The target is an archaeal protein containing a PD(D/E)XK endonuclease domain. The site is a patch of β-strands and the loops around them, which the starting minibinder covers with two helices and an acidic connecting loop.

Target sequence: MPPKSKGVSNEILGLAGEYAVASEICRRGFYAQIAYGRWKNIDVIAVNPETGRAVVVEVKTKQGDAWPAVKGVKGKNRLLVLVDYQGKDLNKRPDFYVLDEGDWQECLSSLKAKYGSVEIRDGYVPVWPSKTGKRPYIGATLYVSDVKAHKDRWDKLVDRLKQPPLQS

Starting binder: HLISDDEDEEQVYRVIYEAARDSSDYRDDDDDDDGISEEEIEEFVRRFIRSMRPRIRRIRRERRQ

Co-folded model of the target and the binder:
Amino acid sequence: MPPKSKGVSNEILGLAGEYAVASEICRRGFYAQIAYGRWKNIDVIAVNPETGRAVVVEVKTKQGDAWPAVKGVKGKNRLLVLVDYQGKDLNKRPDFYVLDEGDWQECLSSLKAKYGSVEIRDGYVPVWPSKTGKRPYIGATLYVSDVKAHKDRWDKLVDRLKQPPLQS
Amino acid sequence: HLISDDEDEEQVYRVIYEAARDSSDYRDDDDDDDGISEEEIEEFVRRFIRSMRPRIRRIRRERRQ
């Protein structure tokens, strides 16, 4: 048995999640490419090679209990994929949770009901006023219980990529 | 109706360009707040398209066989 996946740096863990998402996209018959660089909301780009439809995917990955600082997703050609390695041996795939903008809005409604102090920037980004400092905390800490309904919802990706080609 | 390679690439270009332009919304107040220039966005998207093109062409050729 290989040892449990522990102690990798956050940078390497993030990369692991991005490759895992790209792999799942490719297994479903689409082109996937990692967007290297300083583009924080663009991690993996999926393209249907038959139609030219594309989806931009932001990836957040955890190996502990929570995904920190999740800023969300907005736009019909954007998805957020949360990747969970907690409790996975090195021979096991992570769990995946796939959210579109509507799913994210549902998540925000639950956050507002649970935490009355959260504010929403630009209609989708949760922001938390500081209690002692002047800098707000941008993004939400999420747990599996917050997103479990979205497990393996790769249909959100597939359906967008299978839309008919746009007419010029 | 068949979509040409140019139309497919223009769709991909637009989707990625808009996402890159919007990415400045994720930067916090104390990080690199210079923003991302239009030239940087255009270069990024063009580089993506150049790397994607030969792979898409190979995939299409294989599926026609």

All structures here are predictions, and every verdict on binding is computed from them rather than measured.

On the binder's first helix, V12, V15, I16 and A19 lie over target strand residues including I45, V47, A54 and V56. On its second helix, F44, F48 and M52 cover a stretch running from target W39 to Y31. Each candidate makes several replacements in the incumbent, the best design so far, which is initially the starting binder.

The first candidate, E18P+F44T+R63Q, is predicted to be severely damaging. It yields no reliable bound structure, so only the old contacts can guide us. Binder F44 rests against target A35, W39 and I42, a surface threonine is probably too small to cover, and binder R63 pairs with target E50. Binder E18 hardly reaches the target, but a proline there could disrupt the first helix.

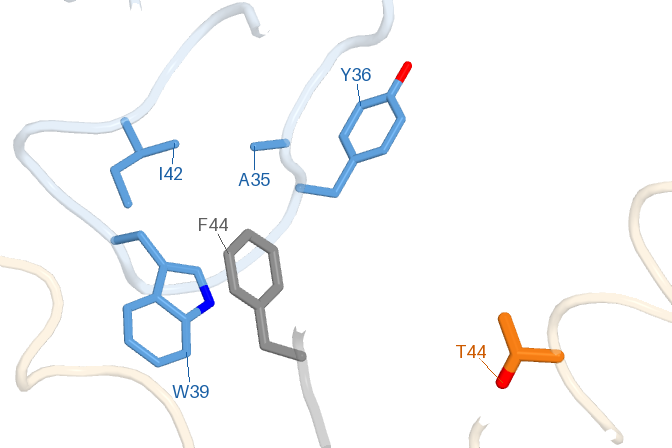
F44T beside target A35, Y36, W39 and I42, with the variant laid onto the earlier pose, the old side chain gray, the new one orange and target residues blue. Only one of the repeated predictions is pictured each time, with dashes for its possible hydrogen bonds; the text follows the consensus of the predictions, so the two can differ.

With E18Y+A20R+D31E, predicted affinity decreases sharply. Again the binder cannot be placed with confidence. Binder A20 sits against target W39, where a long, charged arginine may not fit. Tyrosine adds bulk near target R78, and glutamate lengthens the side chain that pairs with target K40.

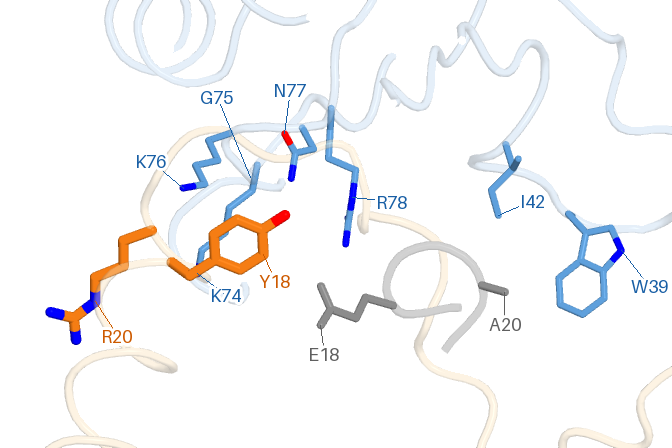
A20R and E18Y, laid onto the earlier pose, with target W39, I42 and K74 to R78.

Q11F+S23I+R60W is predicted to destabilize the complex greatly. Binder F11 lies against target R53 and L166 but cannot make glutamine's hydrogen bond to the target T51 backbone. Binder I23 gains contact with target N41, I42 and R78, while W60 retains a hydrogen bond to the target P49 backbone. Elsewhere, binder A19 leaves target I42 and binder D31 loses its salt bridge to target K40, so the added hydrophobic bulk may be displacing existing contacts.

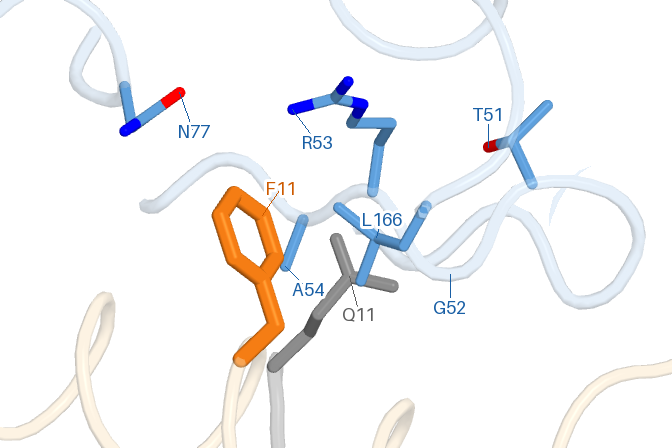
Q11F with target T51, G52, R53, A54, N77 and L166.

Y26R+F48N+M52I is predicted to be tolerated, without displacing the incumbent. Binder R26 stays against target K71 and hydrogen bonds to N41 and Y124. Binder N48 keeps phenylalanine's contact with target I45 and adds hydrogen bonds to Q33 and the Y36 backbone, while binder I52 shifts from target Y31 and V47 to Q33. The new polar contacts plausibly offset the loss of aromatic surface.

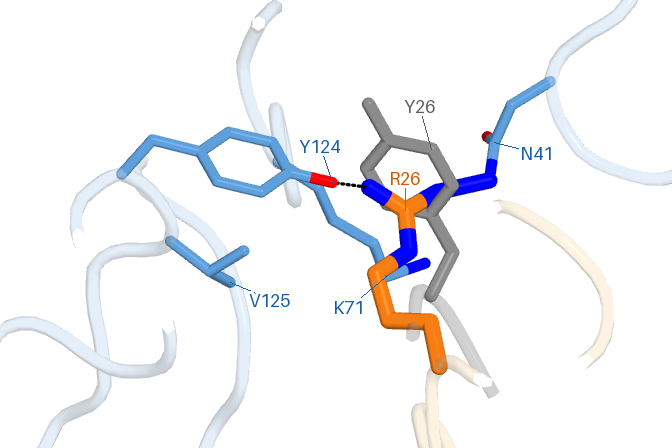
Y26R with target N41, K71, Y124 and V125, the old binder laid onto the new pose.

The modelled interface deteriorates with D8T+A20F+F48T. Binder T8 still meets target G52, and F20 reaches target I42 as well as W39. Binder T48, however, only grazes target Q33 and I45, offering neither phenylalanine's coverage nor asparagine's hydrogen bonds. The salt bridge from binder D22 to target R78 also disappears, and either loss could contribute.

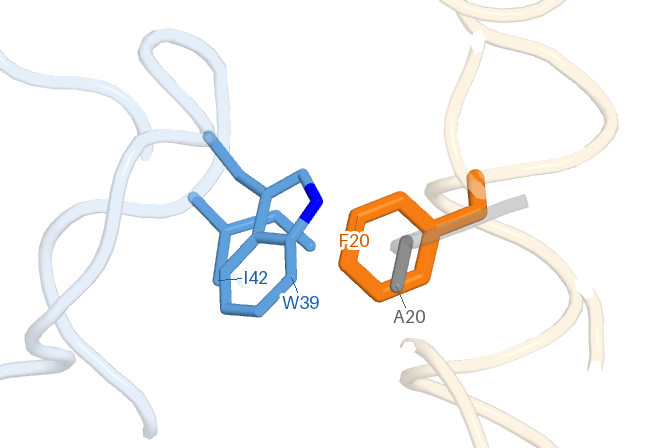
A20F with target W39 and I42.

For I3L+A19L+D31E, the decrease in predicted affinity is large. Binder L3 and E31 keep their predecessors' partners, target P165 and K40. The clearer change is at binder position 19, where leucine keeps target V56 and R78 but exchanges I42 for N77. Binder V15 loses that same N77, and binder D22 loses its salt bridge to R78, suggesting that the larger side chain unsettles its neighbours.

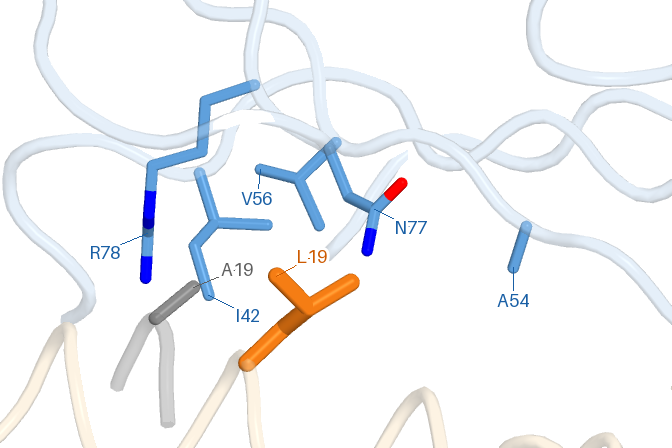
A19L with target I42, A54, V56, N77 and R78.

D8S+A19L+F44Y is predicted to be damaging. Binder S8 hydrogen bonds to the target P49 backbone, and binder Y44 keeps target W39 but trades A35 and I42 for Y36 and I45. Binder L19 repeats its rearrangement, with the same losses at V15 and D22. Seeing this with different accompanying replacements strengthens the suspicion that leucine fits poorly, though it is never tested alone.

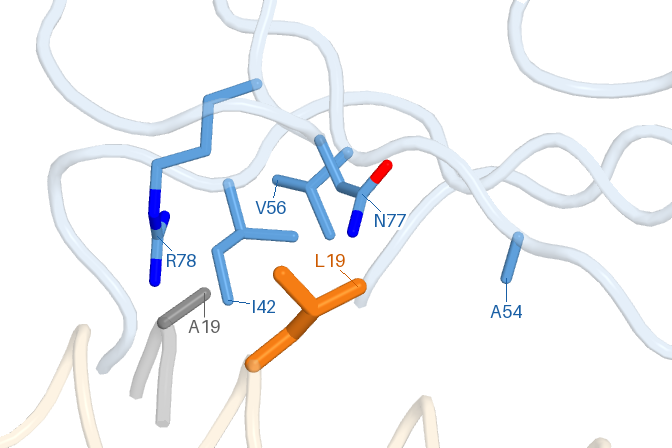
A19L with target I42, A54, V56, N77 and R78.

D8A+S23Q+I56L is predicted to stabilize the complex and becomes the incumbent. Binder S23 hardly reached the target, whereas Q23 lies against target W39 and N41 and hydrogen bonds to the N41 backbone. Binder A8 withdraws an acid from beside target G52, and binder L56 keeps target P49 while releasing Y31. Glutamine's reach and the removal of that charge are both plausible benefits, but their shares cannot be separated.

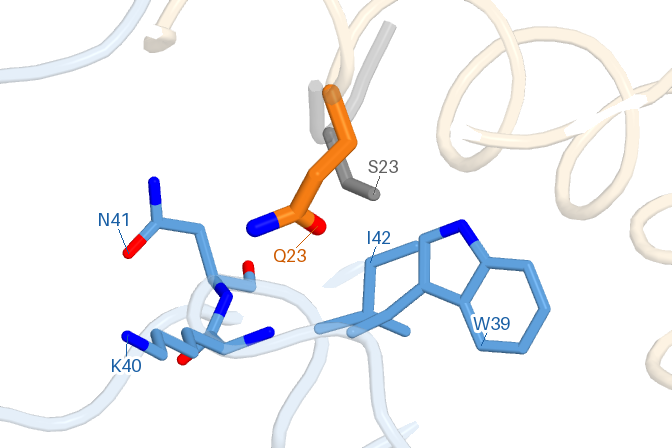
S23Q with target W39, K40, N41 and I42.

Predicted affinity decreases when A8S+R14K+D29E is made in this new incumbent. Binder position 8 remains at the fringe of the interface, and K14 loses arginine's faint contact with target L166 to S168. Binder D29 forms a salt bridge with target R121, but E29 merely brushes I138. Keeping the charge does not keep the pairing here, perhaps because the extra methylene misplaces the carboxylate.

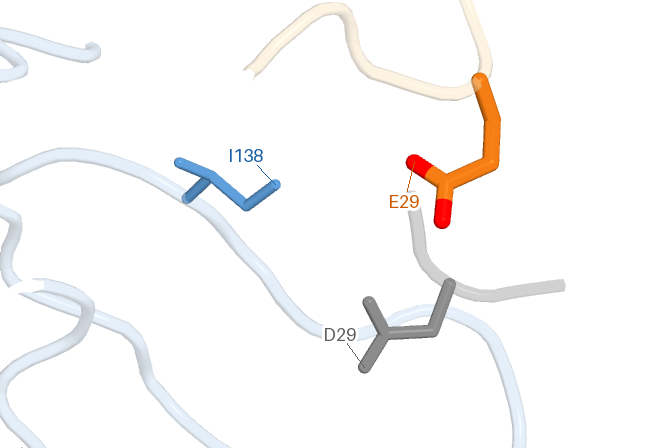
D29E with target I138, the old binder laid onto the new pose.

With M52D+L56W+R63H, the modelled interface deteriorates badly. Binder D52 hydrogen bonds to target Y31, but puts a charge where methionine supplied a nonpolar surface, probably at a cost in desolvation. Binder W56 moves from target P49 to V47. Binder H63 hydrogen bonds to target E50 in place of arginine's salt bridge, and farther away binder Q23 loses its bond to the target N41 backbone.

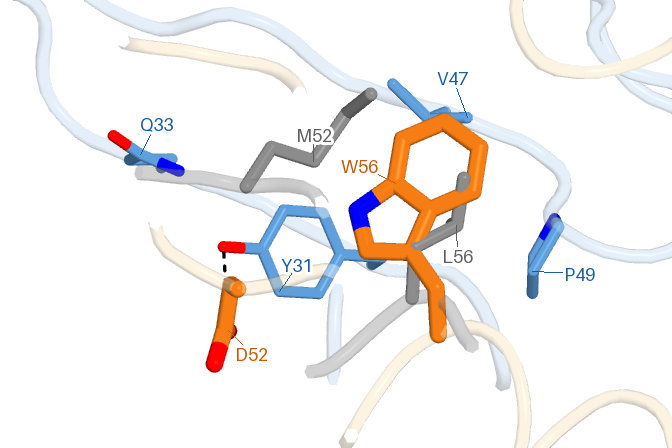
L56W and M52D with target Y31, Q33, V47 and P49.

A8M+Q23A+F48N leaves predicted affinity about the same, and the incumbent stays. Binder M8 makes contact with target G52, while A23 gives up glutamine's hydrogen bond and most of its reach. Binder N48 again touches target I45 and bonds to the Y36 backbone. Either Q23 is dispensable or the other replacements compensate for it.

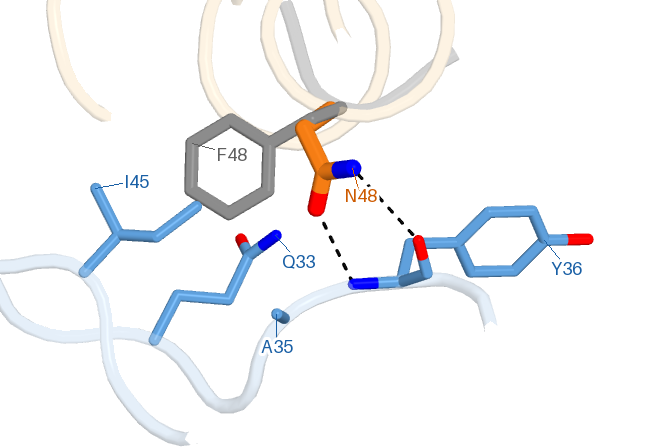
F48N with target Q33, A35, Y36 and I45.

Q11P+A20W+D31Y is predicted to destabilize the complex. In the incumbent, binder Q11 touches target G52, P165 and L166 and hydrogen bonds to the L166 backbone. Proline keeps only G52 and may distort the helix. Binder W20 loses alanine's contact with target W39, as though too large for that spot, and binder Y31 forfeits aspartate's salt bridge, which in this incumbent is to target R135.

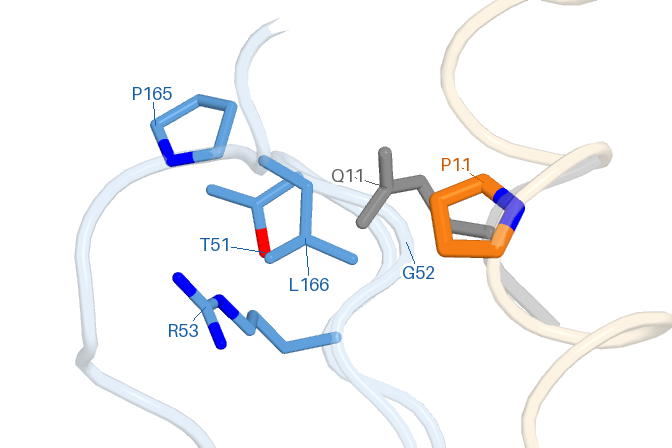
Q11P with target T51, G52, R53, P165 and L166.

The modelled interface improves with I3V+D22Q+R63L, which is carried forward as the incumbent. Binder V3 leaves target P165, keeps T51 and forms a backbone-to-backbone hydrogen bond with E50. Binder Q22 replaces the salt bridge to target R78 with hydrogen bonds to R78 and the K74 backbone. Binder L63 gives up the pairing with target E50 to rest on the nonpolar ring of P49. Exposed salt bridges often contribute little, which may be why these exchanges pay off together.

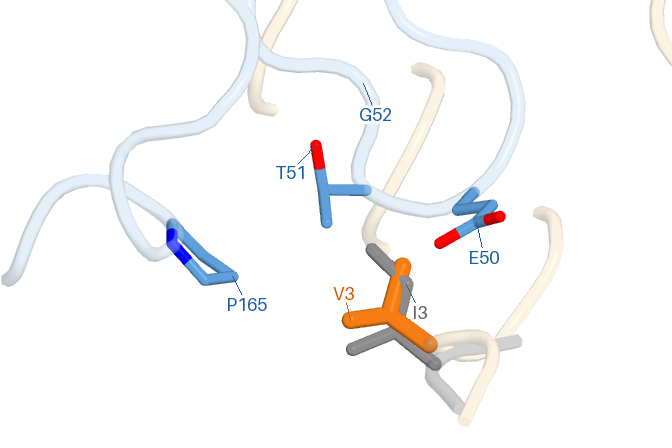
I3V with target E50, T51, G52 and P165.

L2M+E40D+F48N is predicted to be tolerated but brings no gain, so it is not kept. Binder M2 lies against target E50 just as leucine does. The shorter binder D40 loses glutamate's salt bridge to target R38. Binder N48 once more combines contact with target I45 and a hydrogen bond to the Y36 backbone, now a consistent pattern across different backgrounds.

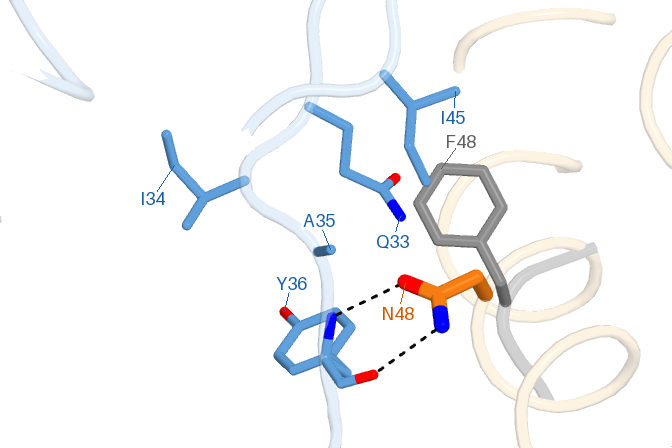
F48N with target Q33, I34, A35, Y36 and I45.

A8L+A20H+L56Y is predicted to be highly damaging. Binder L8 gains contact with target P49 and G52, and H20 touches target W39 and I42, but binder Y56 almost loses target P49. Binder F44 also leaves target I42, and binder D25 leaves target D122 and Y124. Crowding is a reasonable inference, and since methionine at position 8 appeared in a tolerated candidate, positions 20 and 56 are the likelier sources.

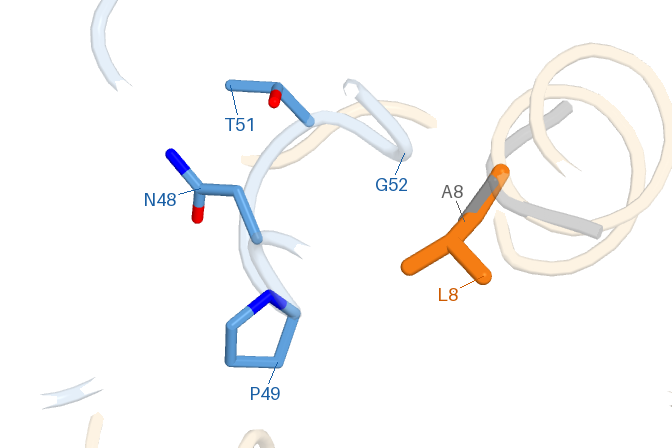
A8L with target N48, P49, T51 and G52.

V15E+Q22Y+R60F brings a steep decrease in predicted affinity. Binder E15 gains a salt bridge to target R53 and a hydrogen bond to the A54 backbone, but loses N77 and puts a charge into a largely nonpolar stretch. Binder Y22 touches target G75 and loses glutamine's bonds to K74 and R78. Binder F60 stays against target P49 without arginine's bonds to the P49 and E50 backbone. The new ion pair apparently cannot make up for these losses.

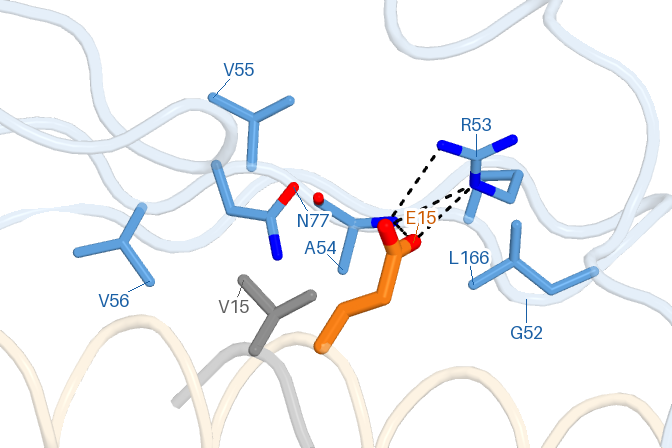
V15E with target G52 to V56, N77 and L166.

The best design overall therefore carries I3V+D8A+D22Q+S23Q+I56L+R63L. Its interface is modelled with confidence, and it is predicted to bind better than the starting binder.

Final binder: HLVSDDEAEEQVYRVIYEAARQQSDYRDDDDDDDGISEEEIEEFVRRFIRSMRPRLRRIRRELRQ

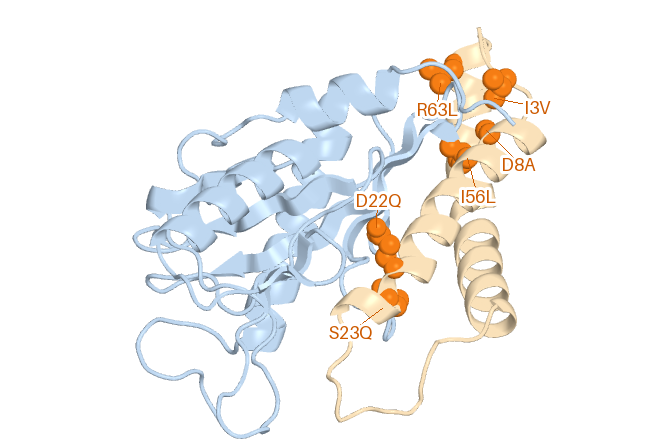
The whole final complex, with the target pale blue, the binder pale orange and side chains that differ from the start as orange spheres.

Because replacements always come in groups, the lessons for individual positions are inferences. The predictions favor a compact nonpolar face of binder V12, V15, I16 and A19 over the target's strands, with A20 and F44 against target W39. They favor methionine at binder position 52 near target Y31, and aliphatic residues at 56, 59 and 63 around target P49. Binder position 48 appears to accept either phenylalanine covering target I45 or asparagine that also bonds to the Y36 backbone.

Around this core, the predictions favor flexible polar side chains that reach the target's loop backbones: binder Q11 to target L166, Q22 to K74, R60 to P49 and E50, and, less certainly, Q23 near K40 and N41. They disfavor candidates with proline in the first helix, anything larger than alanine at binder positions 19 and 20, acids at 15 or 52, and aromatic rings at 56 or 60.